Student: What are we starting with, and how does it sit?
The target, a DUF4219 domain-containing protein from Cajanus cajan: MIDYQCKKLYSNYDNWCIQMKTLLGSQSLWDIVEKGFQEPKEDEEQSVAQIAALEKTRVKDKSALYFLYNAVDESGFEKIASATSSKEAWKILEVVLT
The starting minibinder, 93 residues long: GESLFEELERAFEAVLRLDGASRLEIIEDVMPAILEIMLEYRRREKSDGKKGDDFSEKRLEKMVEVLLEALEDIAEDMKKEEKKEKKKKKKKN

Structure prediction before any mutation:
């Protein structure tokens, strides 16, 4: 079985992208990777509902980061290890590989 | 001395016990990843002495760390709800 996550990253980036979007989409995580999210300012007031939605968004983002770390080779990991969001990690890979 | 994987397992079990129905949606967003890493941990334990050459220890550690952070976020939110409930009960007592 070909490992689309690691061994295909450089030579078949478009196919890797389709596979990863499908995986993340099946876990309801692709929207946070694509759109990202903004942390509120420290002094910004938030309702109870806004706080709950933000927590759910943070959890989604961390889960997406997990899958991205799992989907790259060690070289890719070194490039995204410092990313603080799944959107940032995705953009790093996109820039480096295209 | 508890390992990072043992911390993750304990944190996950604690969240599952404390979370009634109110946090189920949040847990669902992280559960597939947690289950996957826990299965991987059990495979490595069962192999006893076999190396995990596919992933560096540093990468595995980072993978577990992001999931532990997610569980901590869930637990923090539950503590905020618990404080509000205790405050109401203390006034009643």

Tutor: Its second and third helices lie against the target. Binder A33, I37, M63, V66 and L67 gather around target Y66, while binder R59 reaches the backbone of target Y69 and V72. All structures and binding effects here are model predictions, not experimental findings.

Student: What happens to affinity when R59→K is introduced into the binder?

Tutor: Predicted affinity falls. Arginine hydrogen-bonds to that backbone and rests against target F77; lysine holds no lasting contact, and the binder shifts. Positive charge alone seems insufficient.

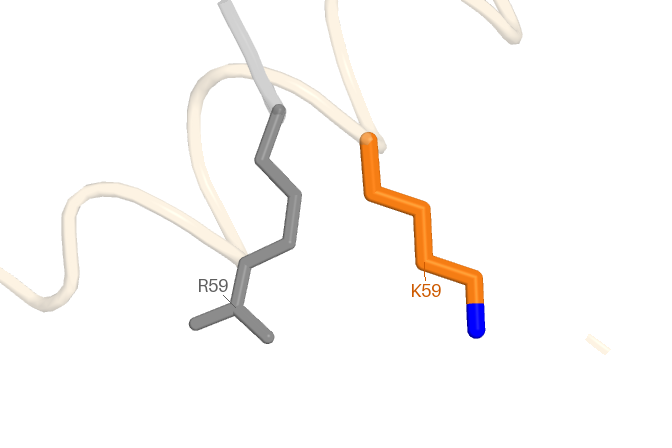
R59→K, with no target residue near enough to draw; close-ups show old side chains gray, new ones orange and target residues blue. In every panel, a dashed line is a polar contact in that particular model; the description keeps to bonds found in a majority of the models.

Student: Is L67→A harmful or helpful?

Tutor: Very harmful, the predictions suggest. Leucine in helix 3 leans on target Y66, and with alanine no reliable binding arrangement emerges. A methyl group probably leaves too much space beside the ring.

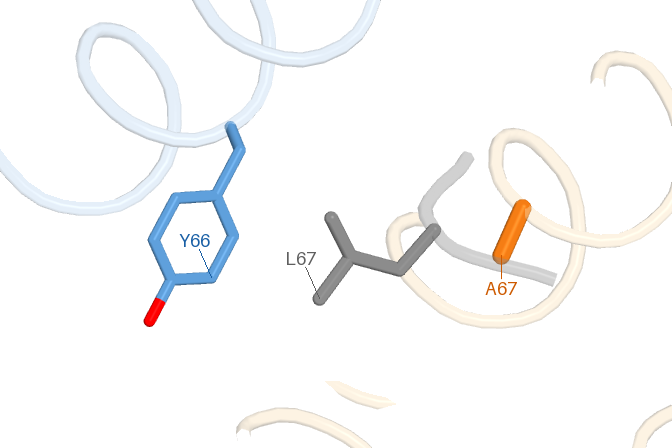
L67→A beside target Y66.

Student: I'm tempted to drop E36→W/L67→W from the panel. Would I miss a better binder?

Tutor: No, modelled binding is about the same. Binder W36 trades a hydrogen bond to target Y66 for nonpolar contact, and W67 extends from Y66 to target K62 and S63. Contacts lost elsewhere may offset that.

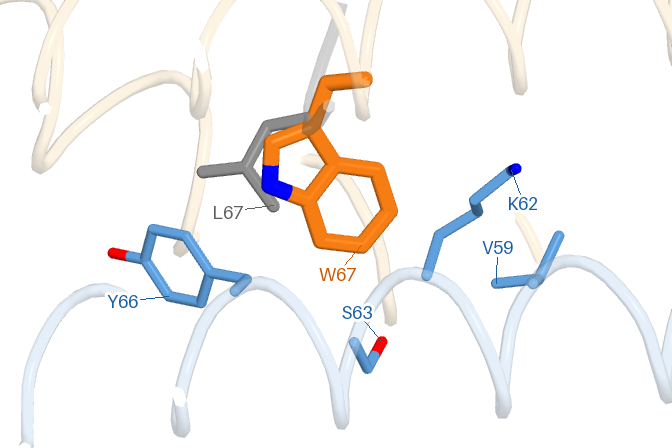
L67→W among target V59, K62, S63 and Y66.

Student: What does K84→I do to affinity?

Tutor: Predicted affinity rises, so this mutant becomes the parent sequence. Lysine, late in helix 3, grazes target V48; isoleucine brushes target Q46, S47, V48 and I51. A nonpolar residue may suit that patch, though such light contacts explain little.

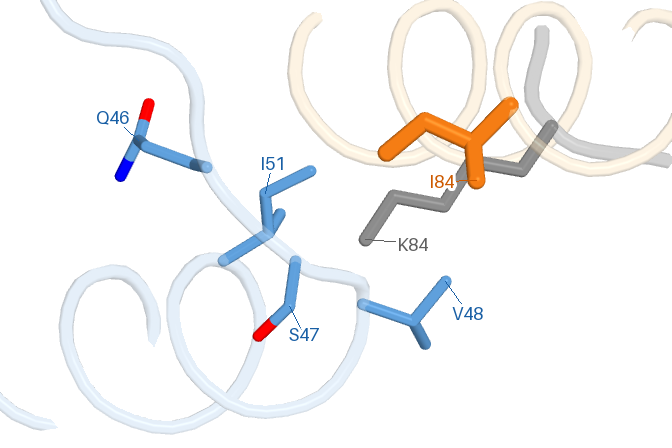
K84→I near target Q46, S47, V48 and I51.

Student: Does L67→M/D77→E help or harm?

Tutor: It harms predicted binding greatly. Binder M67 still meets target Y66, but position 77 leaves target I51, E55 and its salt bridge with R58 for K56. The binder shifts, and its R23 loses target E55. Neither substitution can be blamed alone.

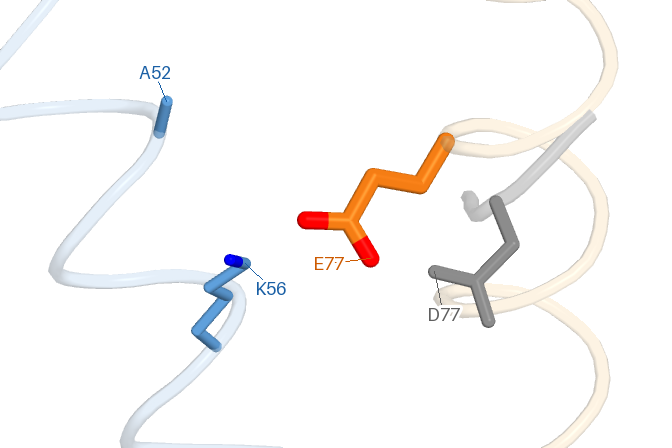
D77→E with target A52 and K56.

Student: Would skipping R59→V cost me a better binder?

Tutor: No, computed binding declines sharply. Valine keeps target F77 but loses Y69 and the hydrogen bond to the V72 backbone. Arginine's reach and hydrogen-bonding tip appear to matter.

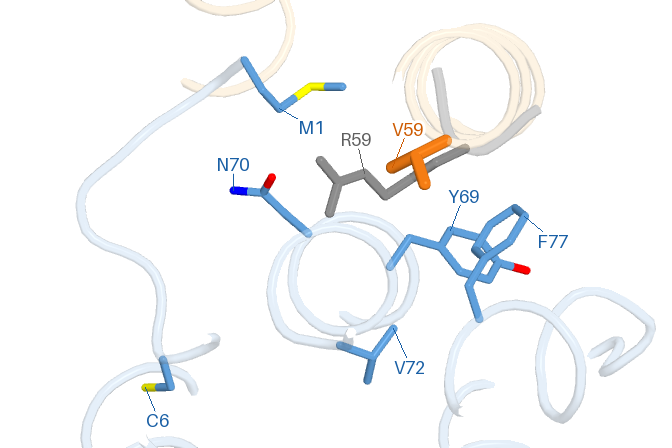
R59→V with target M1, C6, Y69, N70, V72 and F77.

Student: How does affinity respond to D77→A?

Tutor: It rises in the prediction, and the parent sequence now carries A77 and I84. Aspartate pairs with target R58 but sits close to the likewise negative target E55. Alanine simply touches E55, so relieving repulsion plausibly outweighs the lost salt bridge.

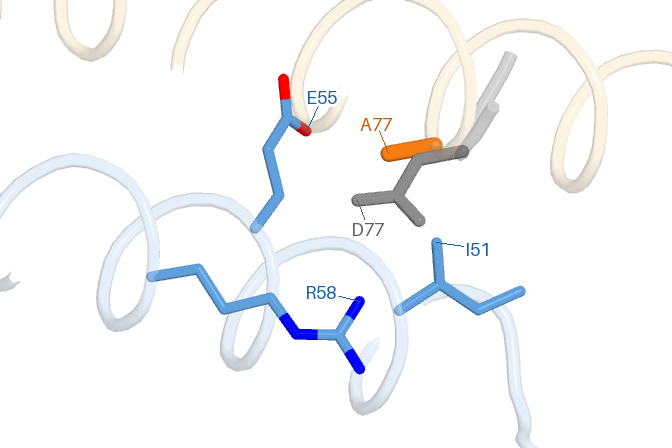
D77→A near target I51, E55 and R58.

Student: Is F55→Q helpful or harmful?

Tutor: Neither, according to the predictions. Here the helix 3 phenylalanine touches target N70. Glutamine meets target E74 and hydrogen-bonds to E78, but binder S56 and R59 lose bonds to E74, perhaps an even trade.

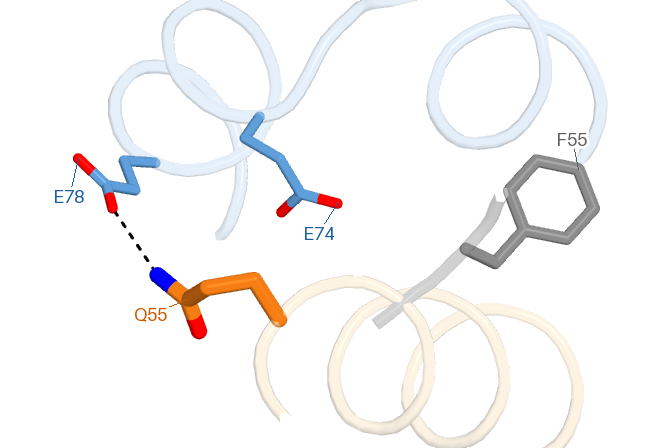
F55→Q with target E74 and E78.

Student: Suppose I leave out R59→V/A77→Y. Am I missing an improvement?

Tutor: No, predicted binding is far weaker. Binder Y77 adds target I51 and A52 to its contact with E55, but V59 forfeits arginine's backbone bonds and salt bridge to target E74. R59→V is already damaging alone, so tyrosine's own effect is unclear.

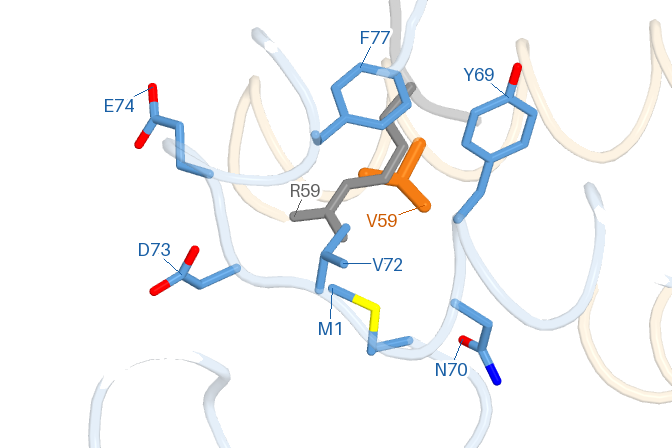
R59→V with target M1, Y69, N70, V72, D73, E74 and F77.

Student: What happens to affinity with V66→S/E81→W?

Tutor: Modelled affinity falls steeply, leaving no dependable placement on the target. In the parent sequence, V66 nestles against target K62, L65 and Y66, and E81 against target V48 and I51. Serine may be too polar, tryptophan too bulky, or both.

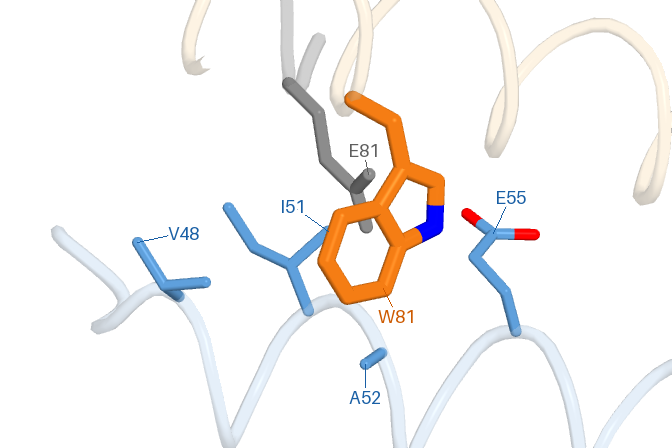
E81→W near target V48, I51, A52 and E55.

Student: Is L67→F harmful or helpful?

Tutor: Apparently neither, as modelled. Phenylalanine contacts target Y66 as leucine does, while binder F55 gains contacts and D29 loses some. Given the alanine result, position 67 seems to need nonpolar bulk more than one particular shape.

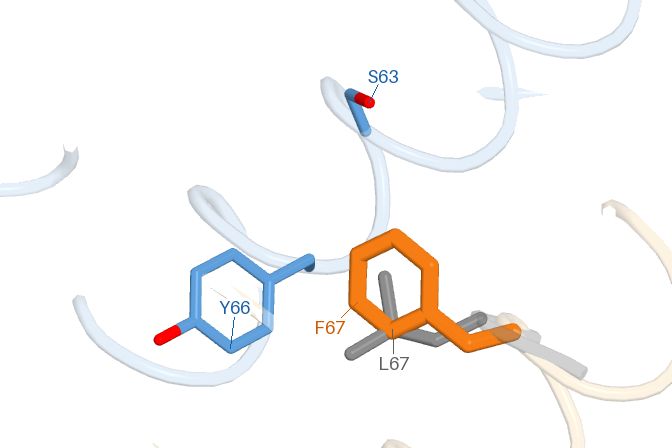
L67→F beside target S63 and Y66.

Student: If I drop D29→R/I74→E, do I lose a better binder?

Tutor: No, it is expected to bind about the same. Position 29 in helix 2 gives up salt bridges to target K56 and K60, while gaining a hydrogen bond to the target's Q27 backbone. Position 74 leaves target V59 for a backbone hydrogen bond with E55. Both new residues face like charges, so the contacts don't readily explain this tolerance.

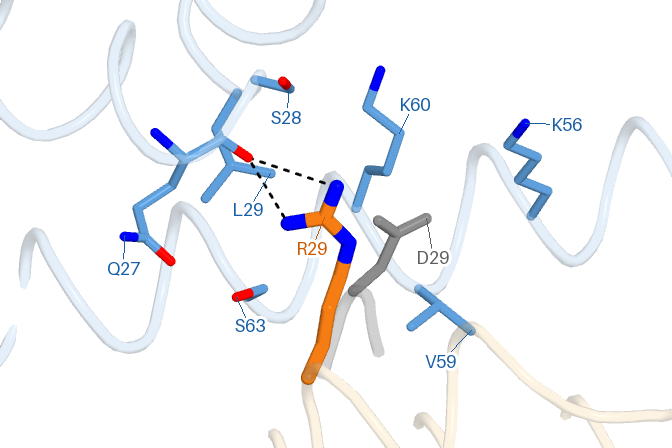
D29→R with target Q27, S28, L29, K56, V59, K60 and S63.

Student: What does I37→R do to affinity?

Tutor: Predicted affinity falls. Isoleucine in helix 2 rests against target Y66; arginine finds no stable partner, and the binder moves. That spot probably prefers a nonpolar side chain.

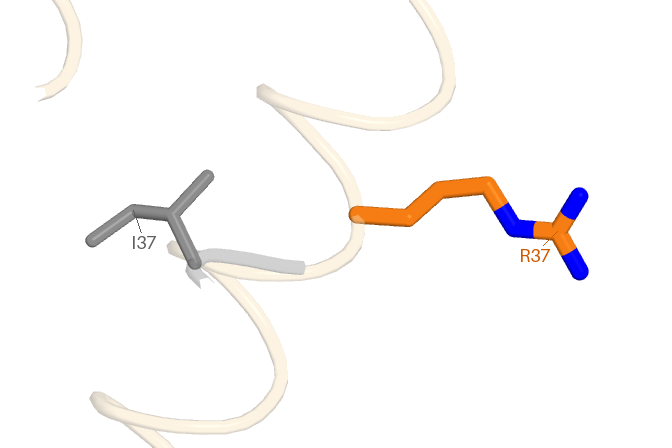
I37→R, with no target residue near enough to draw.

Student: Does I26→M/V30→L harm or help?

Tutor: Neither, the predictions suggest. Binder position 26 still touches target E55, K56 and V59, and position 30 still touches V59. This stretch of helix 2 seems to accept similar hydrophobic residues.

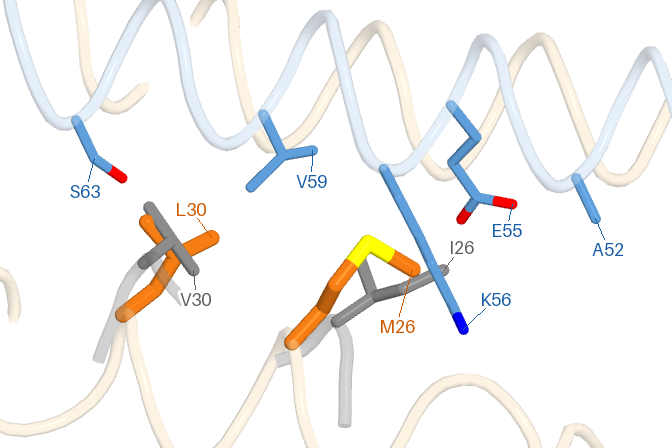
I26→M/V30→L with target A52, E55, K56, V59 and S63.

Student: I'm tempted to drop S47→E/S56→R. Would I miss a better binder?

Tutor: Yes, keep it; predicted binding improves, and both substitutions join the parent sequence. Binder position 47 has no persistent target contact either way. Position 56 exchanges hydrogen bonds to target E74 for a salt bridge with target D3, and binder F55 settles against target D73, E74 and F77. The bridge is a plausible cause, but neither substitution is tested alone.

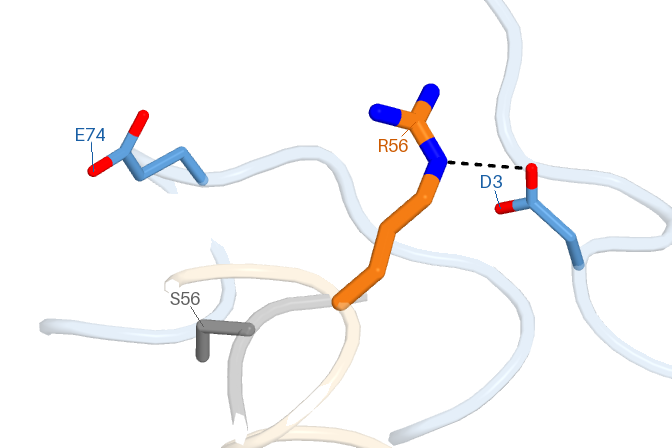
S56→R with target D3 and E74.

Student: What happens to affinity with G52→K?

Tutor: Computed affinity holds steady. Neither residue at this binder loop position keeps hold of the target, which likely explains the indifference.

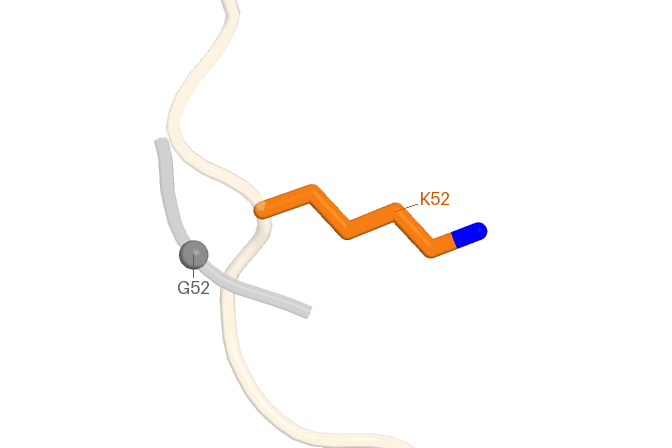
G52→K, with no target residue near enough to draw.

Student: Is F55→I harmful or helpful?

Tutor: Harmful, as modelled. Isoleucine keeps target E74 and F77 but swaps D73 for E78, and binder R59 loses target Y69. Branching may fit poorly here; glutamine's neutral result, in an earlier parent sequence, suggests a ring isn't always required.

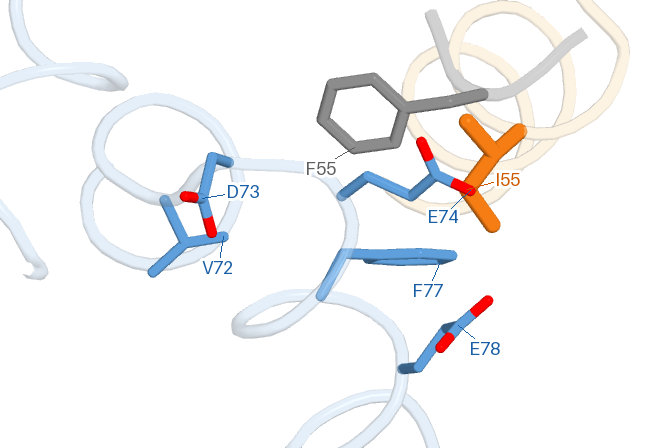
F55→I with target V72, D73, E74, F77 and E78.

Student: Would omitting R23→K/I37→G mean missing a better binder?

Tutor: No, predicted binding drops sharply. Binder K23, in a loop, preserves the salt bridge to target E55, whereas G37 only skims target Y66. Glycine also tends to destabilize helices, making it the likelier culprit, though the pair isn't separated.

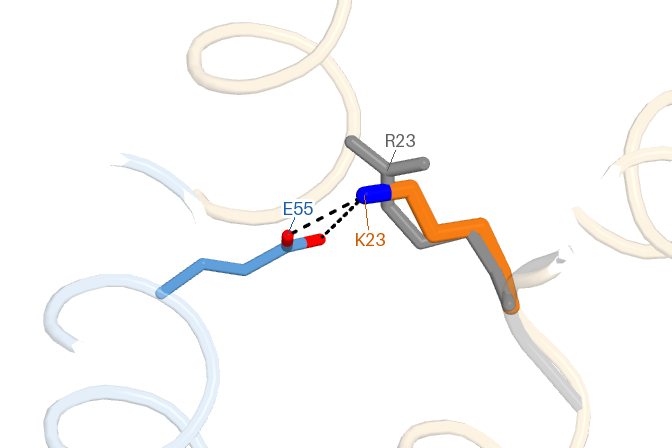
R23→K beside target E55.

Student: Which design comes out best overall?

Tutor: The one carrying S47→E/S56→R/D77→A/K84→I, with a confidently modelled interface and predicted binding far better than at the start.
Its sequence: GESLFEELERAFEAVLRLDGASRLEIIEDVMPAILEIMLEYRRREKEDGKKGDDFREKRLEKMVEVLLEALEDIAEAMKKEEKIEKKKKKKKN

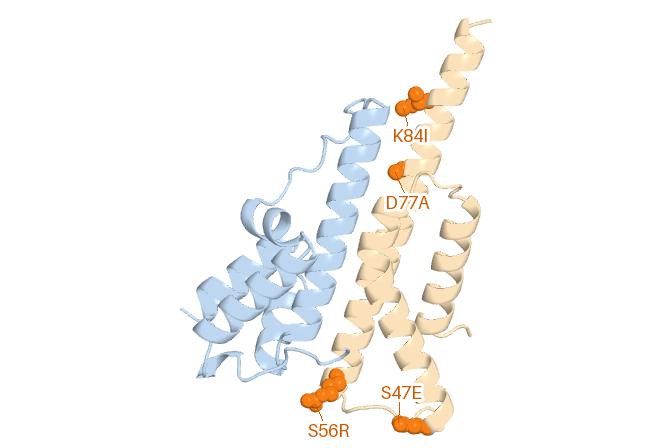
The final complex, with the target pale blue, the binder pale orange and side chains that differ from the start as orange spheres.

Student: So what does this target want from a binder?

Tutor: The predictions favor nonpolar cover around target Y66, supplied by binder A33, I37, M63, V66 and L67, with leucine or an aromatic residue at 67. They favor arginine at binder 59, reaching the target's V72 backbone and F77, and phenylalanine over isoleucine at 55. Alanine suits binder 77 beside target E55, isoleucine suits 84 near target V48, and arginine at 56, accompanied by E47, pairs with target D3.

They argue against replacing binder R59, even with lysine, shrinking L67, putting arginine or probably glycine at 37, and keeping an acid at 77.